User: The target is a bacterial YEATS domain-containing protein, or one domain of it: MNLRLRNAWKYTGDDLWDWRVFLEDDGTGDLDEVEWVEYLLHPTFPQPRRIRKDRDSQFSLSTRGWGVFLIRAFAHTRDGEKIKLQHQLHLSYDPEEGETD
The starting binder is a nanobody: QVQLVESGGGLVQAGGSLRLSCAASRRASEFAVMAWFRQAPGKEREFVAKIAALGGRTTYGDSVKGRFTISRDNAEYLVYLQMDSLKPEDTAVYYCAARGGPGLPGGSREYAYWGQGTQVTVSS

The predicted pose of the binder on its target:
């Protein structure tokens, strides 16, 4: 299964970012095997366990914050597999950077 | 419970230097932003300096730029404000403040934690 997390961001000033994390299959079609994603955010977020089921958005989670942390997630496949994913959230003050691997 | 404690205030002559310390009950890098504010008698609280956990980026108020330096020592849970070329108008109570971790509980952008303050008096 070829799945990974990526994030995009926008700096909004005052050390605050809008950001989103989403699932990517790099064109293999493996996203179609995912039924839903649970994201586990840092405890300082309200409701740090977030459930996303929208395949069309690549199971995207959008929120805002002022720091980075290791995002943990589980992708739940249609055949009942639970795939552990991790992504170091990347944010930058540079307006020409908006995505990371 | 988060606690912030300032120290290093005192009386200093104009043109002199002073270093303030803020001791945090947690590592300074566990706060998204740590900052110094000041309030002179009869005036509104004024932003002085901040340091962000991300990249260690520093920002200064216009009235102190070039004279004050904020820094941190993550190993000792300390944030410093080095104050050089002090002027009588720098006389104020100086407060350490912090924003929590990377999330925004309740969506607030305000500083959640404040110290009790330390007096700085600059005499002519």
């Amino acid at each position: 299964m070829n799945l990974r997390l990526r994030n995009a961001w926008k700096y909004t000033g005052d050390d605050l970012w809008d950001w989103r994390v989403f699932l990517e299959d790099d064109g293999t079609g493996d996203l179609d095997e995912v039924e839903w994603v649970e994201y586990l955010l840092h405890p300082t977020f309200p409701q740090p366990r977030r459930i996303r089921k929208d395949r069309d958005s690549q199971f995207s989670l959008s929120t805002r914050g002022w720091g980075v942390f290791l995002i943990r997630a589980f992708a739940h496949t249609r055949d009942g597999e639970k795939i552990k994913l991790q992504h170091q959230l990347h944010l930058s003050y540079d307006p020409e950077e908006g995505e990371t691997d | 419970q988060v606690q912030l404690v300032e120290s290093g205030g005192g009386l200093v002559q104009a043109g002199g230097s002073l270093r303030l310390s803020c001791a945090a009950s947690r590592r300074a890098s566990e706060f998204a932003v740590m900052a110094w504010f000041r309030q002179a008698p009869g005036k509104e609280r004024e932003f002085v300096a901040k340091i962000a956990a991300l990249g260690g980026r520093t920002t200064y108020g216009d009235s102190v730029k070039g004279r004050f330096t904020i820094s941190r020592d993550n190993a000792e849970y300390l944030v410093y404000l080095q104050m050089d070329s002090l002027k009588p108008e720098d006389t104020a109570v100086y407060y350490c403040a912090a924003r929590g971790g990377p999330g925004l509980p309740g969506g607030s952008r305000e500083y959640a934690y404040w110290g009790q303050g330390t007096q700085v008096t600059v005499s002519s």
Where is the site?

Model: It spans target strands and loops, including acidic D14 and D15, the H42–P46 and R64–F69 stretches, and W17, L91 and Y93. Numbering is sequential along each chain, not an antibody scheme. All structures and outcomes here are computed, with no experimental check. Each candidate is compared with the baseline, the best design so far.

User: Binder R109, in CDR3, forms a salt bridge with target D14, touches W66 and lies near like-charged R64. Is R109→D expected to enhance or reduce affinity?

Model: It is expected to enhance it, and becomes the baseline. D109 gives up those contacts and sits near like-charged target D14, while binder G103 loses a hydrogen bond to target W66. Relieving repulsion from R64 may help, but the contacts don't readily explain the gain.

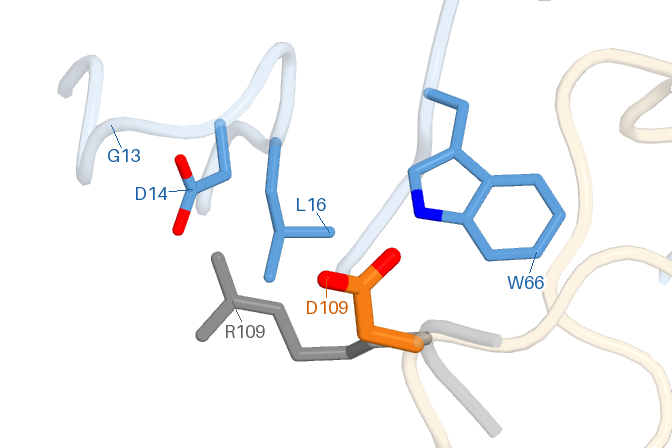
R109→D with target D14, L16 and W66; the old side chain is gray, the new one orange and target residues blue. Dashes in these pictures mark polar contacts in a single prediction; a bond that most other predictions lack is treated as absent in the text.

User: Binder L104, in CDR3, rests against target L16, G65 and W66. Does L104→Y leave predicted binding unchanged?

Model: No, it goes up, and the replacement is kept. Y104 meets target L16, R64 and W66. Its flat ring probably covers this patch better than leucine.

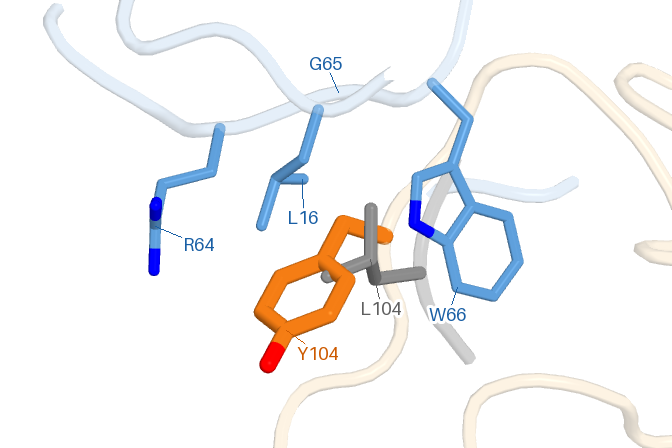
L104→Y with target L16, R64, G65 and W66.

User: Binder G103, in CDR3, hydrogen-bonds through its backbone to target T44. Is predicted binding diminished by G103→P?

Model: Yes, greatly. P103 only grazes T44, the binder shifts, and its P102 leaves target H42 and F45. Proline lacks an amide hydrogen and restricts the backbone, which probably distorts the loop.

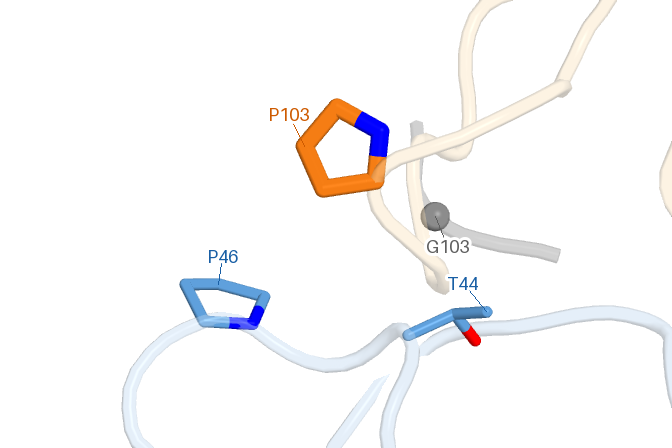
G103→P with target T44 and P46, the old binder overlaid on the new pose.

User: Binder M34 in CDR1 and A112 in CDR3 have no lasting target contact. With M34→V and A112→Q, do we lose predicted affinity?

Model: No, we gain it, and both join the baseline. Q112 reaches target W66, while V34 stays off the interface. The added contact may help, but neither replacement can be credited alone.

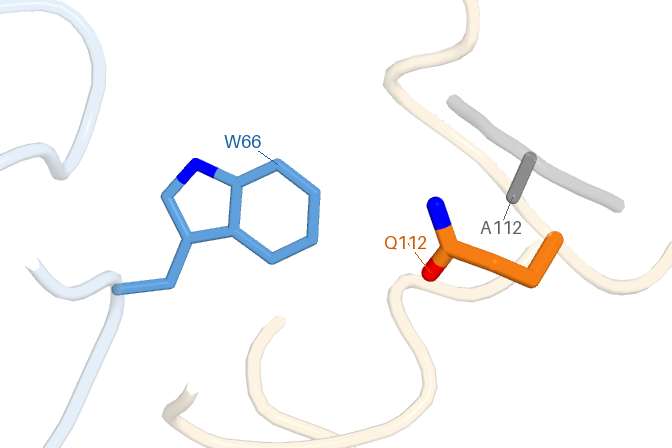
A112→Q with target W66.

User: Binder G103 bonds to target T44, and binder Q112 touches target W66. Determine whether predicted binding rises after G103→P with Q112→L.

Model: No, it falls steeply. The binder shifts, losing the T44 bond, and L112 makes no stable contact. The proline was already damaging alone, so leucine's share is unclear.

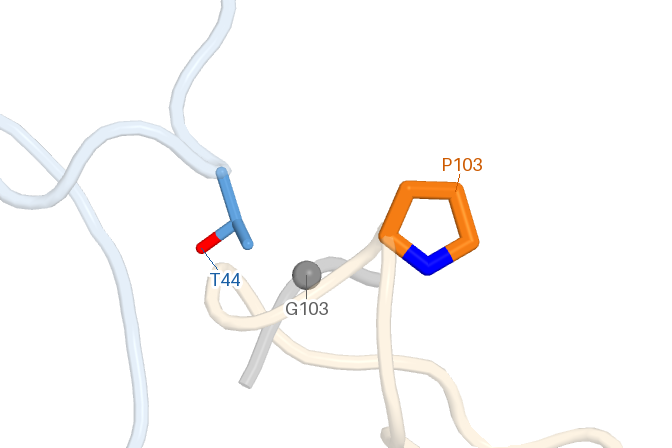
G103→P with target T44, the old binder overlaid on the new pose.

User: Binder P102, in CDR3, nestles among target H42, F45, G67 and F69, with a backbone hydrogen bond to W66. Is the P102→E candidate predicted to bind more strongly than the baseline?

Model: No, far more weakly. E102 holds no consistent contact and the binder moves. This largely aromatic pocket likely suits a compact nonpolar ring better than a charge.

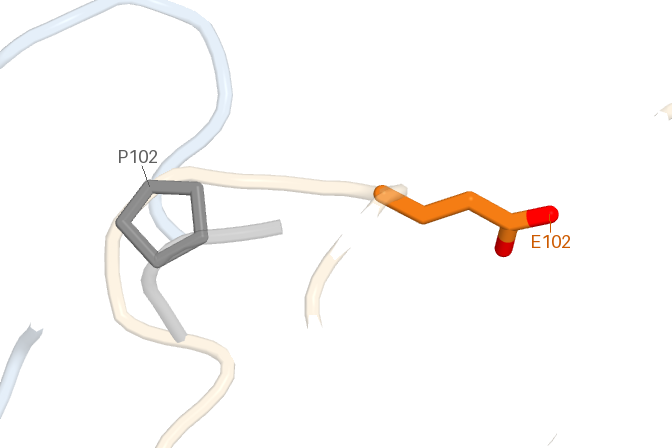
P102→E, the old binder overlaid on the new pose, with no target residue near enough to draw.

User: Binder R99, in CDR3, hydrogen-bonds to the target's D14 backbone and leans on W66; binder G103 bonds to target T44. Is R99→T with G103→R expected to enhance or reduce affinity?

Model: It is expected to reduce it sharply. The binder cannot be placed reliably. Threonine may be too short and arginine too bulky, but their effects can't be separated.

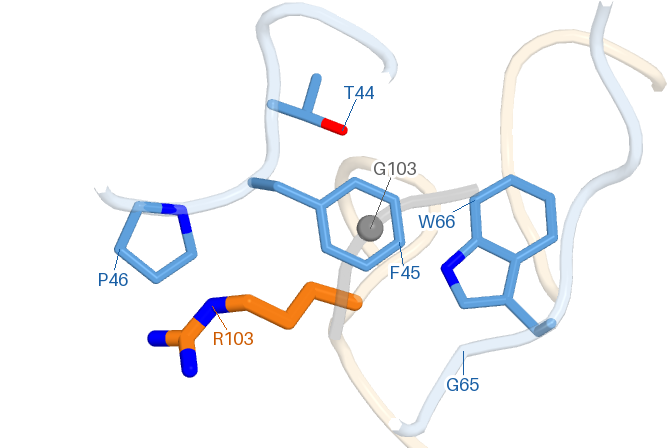
G103→R with target T44, F45, P46, G65 and W66.

User: Again starting from binder G103 at target T44 and binder Q112 at target W66, does G103→S with Q112→L leave predicted binding unchanged?

Model: No, it goes far down. S103 keeps the T44 bond, adds another and touches target F45, while L112 loses W66. More contacts at one position don't guarantee improvement, and either replacement could be responsible.

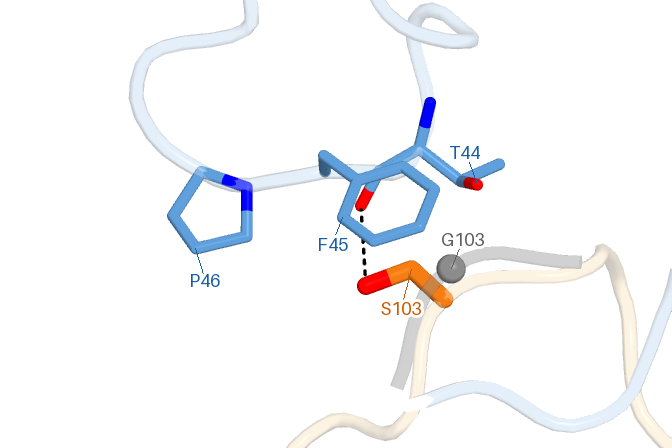
G103→S with target T44, F45 and P46.

User: Binder R57, in CDR2, lies against target Y93. Is predicted binding diminished by R57→Y?

Model: No, it is about the same, so the baseline keeps R57. Y57 also meets Y93, and binder R99 gains a salt bridge with target D15. Either side chain can apparently offer the ring a flat surface.

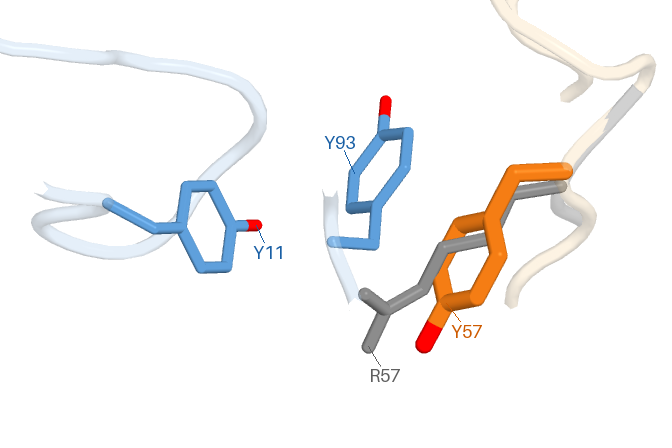
R57→Y with target Y11 and Y93.

User: Binder L54, in CDR2, contacts target W17, V68, L91 and Y93. With L54→G, do we lose predicted affinity?

Model: Yes, it falls heavily. G54 merely brushes Y93, probably leaving this hydrophobic pocket unfilled.

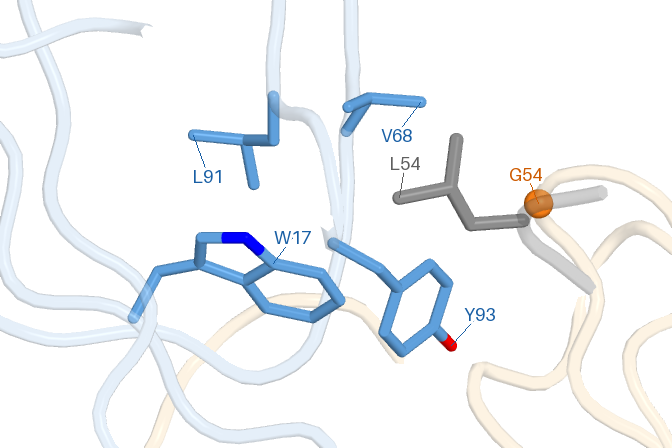
L54→G with target W17, V68, L91 and Y93.

User: Binder A52, in CDR2, skims target D15 and Y93, and binder G103 bonds to target T44. Determine whether predicted binding rises after A52→W with G103→V.

Model: No, it drops severely, and no dependable binding arrangement emerges. Both replacements add bulk, so crowding at either position is plausible.

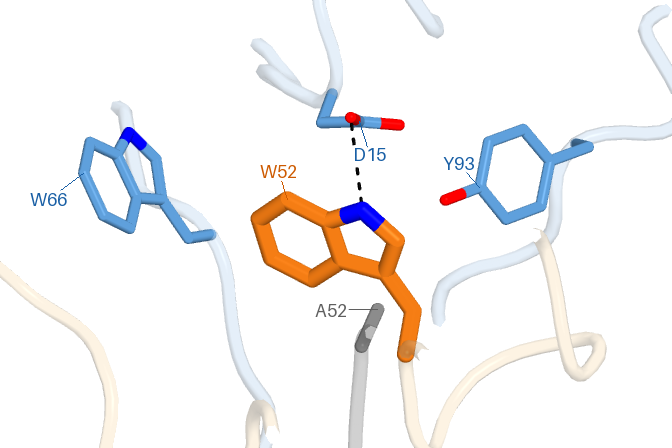
A52→W with target D15, W66 and Y93.

User: Binder G100, in CDR3, only grazes target T44. Is the G100→S candidate predicted to bind more strongly than the baseline?

Model: No, much more weakly. The S100 backbone bonds to target W66, but binder P102 loses its own W66 bond and its contact with target F45. Glycine probably permits a loop shape that serine disturbs.

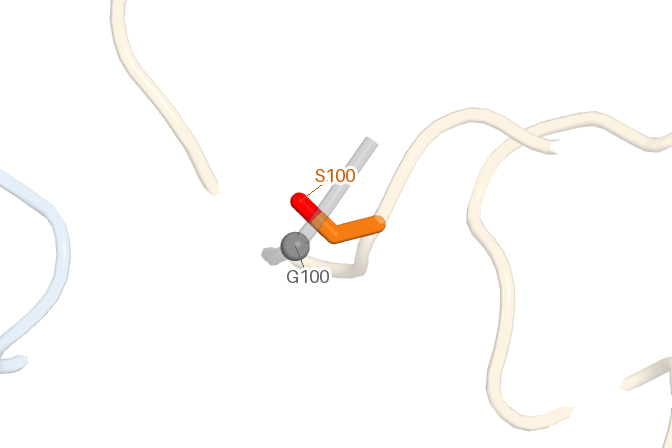
G100→S, with no target residue near enough to draw.

User: Binder R99 engages target D14 and W66, and binder Y104 now covers target L16, R64, G65 and W66. Is R99→G with Y104→N expected to enhance or reduce affinity?

Model: It is expected to reduce it greatly, leaving the binder's placement uncertain. Shrinking both side chains likely strips packing from W66, though their shares are unknown.

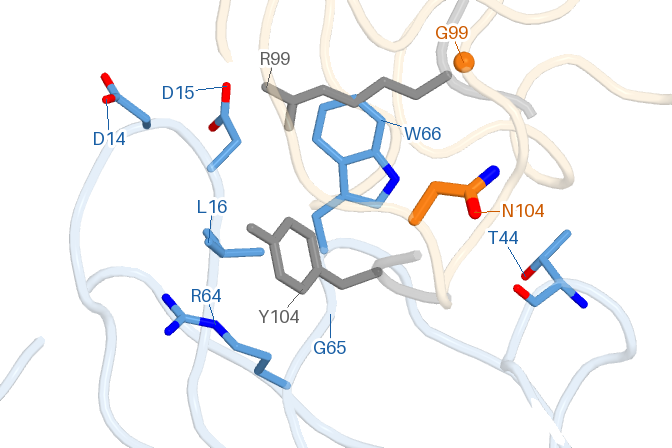
R99→G and Y104→N with target D14, L16, R64, G65 and W66.

User: Does Y104→G alone, removing the binder's ring from that same target patch, leave predicted binding unchanged?

Model: No, it goes down. G104 only skims target F45, R64, G65 and W66, and loses L16, suggesting that the ring supplies useful packing.

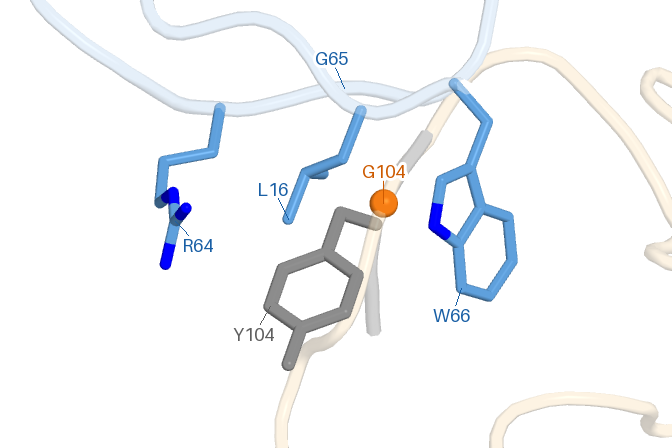
Y104→G with target L16, R64, G65 and W66.

User: Binder G101, in CDR3, lightly touches target H42, T44 and W66. Is predicted binding diminished by G101→N?

Model: Yes, drastically. N101 presses against T44, and binder Y104 loses target G65. These small changes hardly explain the drop; the turn may need glycine's flexibility.

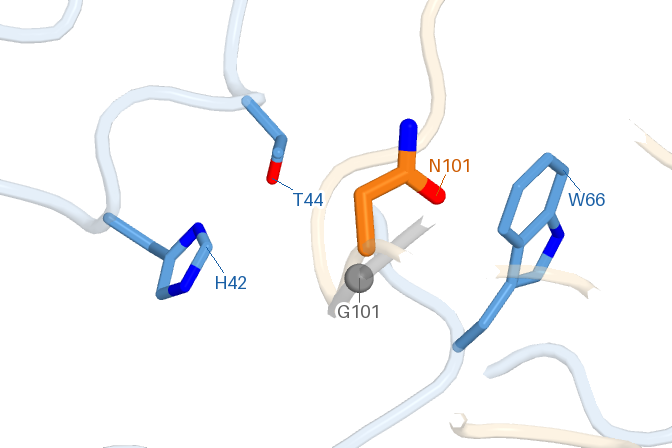
G101→N with target H42, T44 and W66.

User: Binder Y104 lies across target L16, R64, G65 and W66. With Y104→W, do we lose predicted affinity?

Model: Yes, a great deal, so Y104 stays. W104 touches W66 and bonds to it through the backbone, but loses the rest of the patch. The larger ring probably cannot sit where tyrosine does.

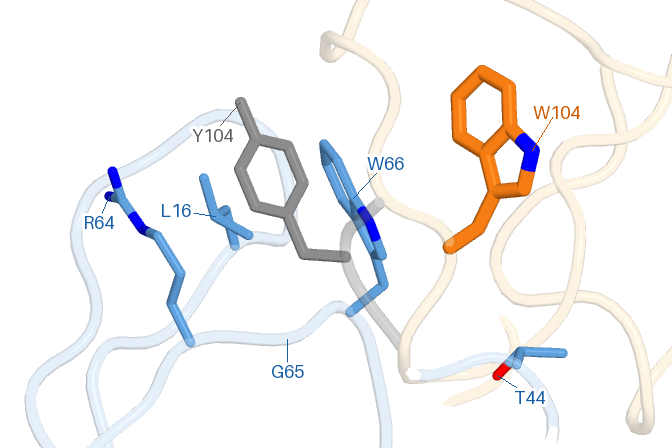
Y104→W with target L16, T44, R64, G65 and W66.

User: Which design is best overall?

Model: The one carrying M34→V, L104→Y, R109→D and A112→Q. It is predicted to bind far better than the start, with a confidently modelled interface.
Its sequence is: QVQLVESGGGLVQAGGSLRLSCAASRRASEFAVVAWFRQAPGKEREFVAKIAALGGRTTYGDSVKGRFTISRDNAEYLVYLQMDSLKPEDTAVYYCAARGGPGYPGGSDEYQYWGQGTQVTVSS

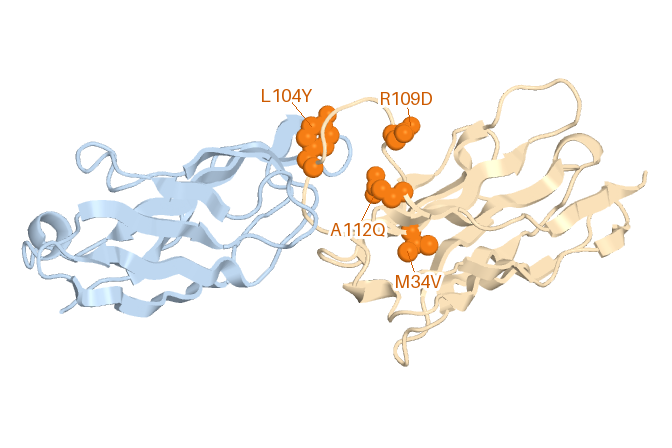
The final complex, with the target pale blue, the binder pale orange and side chains that differ from the start as orange spheres.

User: What does this target want from a binder?

Model: The predictions favor nonpolar side chains in two pockets: binder L54 among target W17, V68, L91 and Y93, and binder P102 among target H42, F45 and F69. At binder position 104, tyrosine beats leucine, glycine and tryptophan, so fit seems to matter more than size.

In the best model, binder A32, R99, Y104, P105 and Q112 surround target W66, while binder R99 and K50 meet target D14 and D15 respectively. Yet the acidic patch doesn't always reward positive charge: binder position 109 does better with aspartate than arginine. Binder position 57 accepts arginine or tyrosine.

The predictions also favor keeping binder glycines 100, 101 and 103 around P102, although only proline is tested alone at 103. Avoid stiffening or crowding that turn, putting an acidic residue at 102, or emptying the pocket that L54 fills.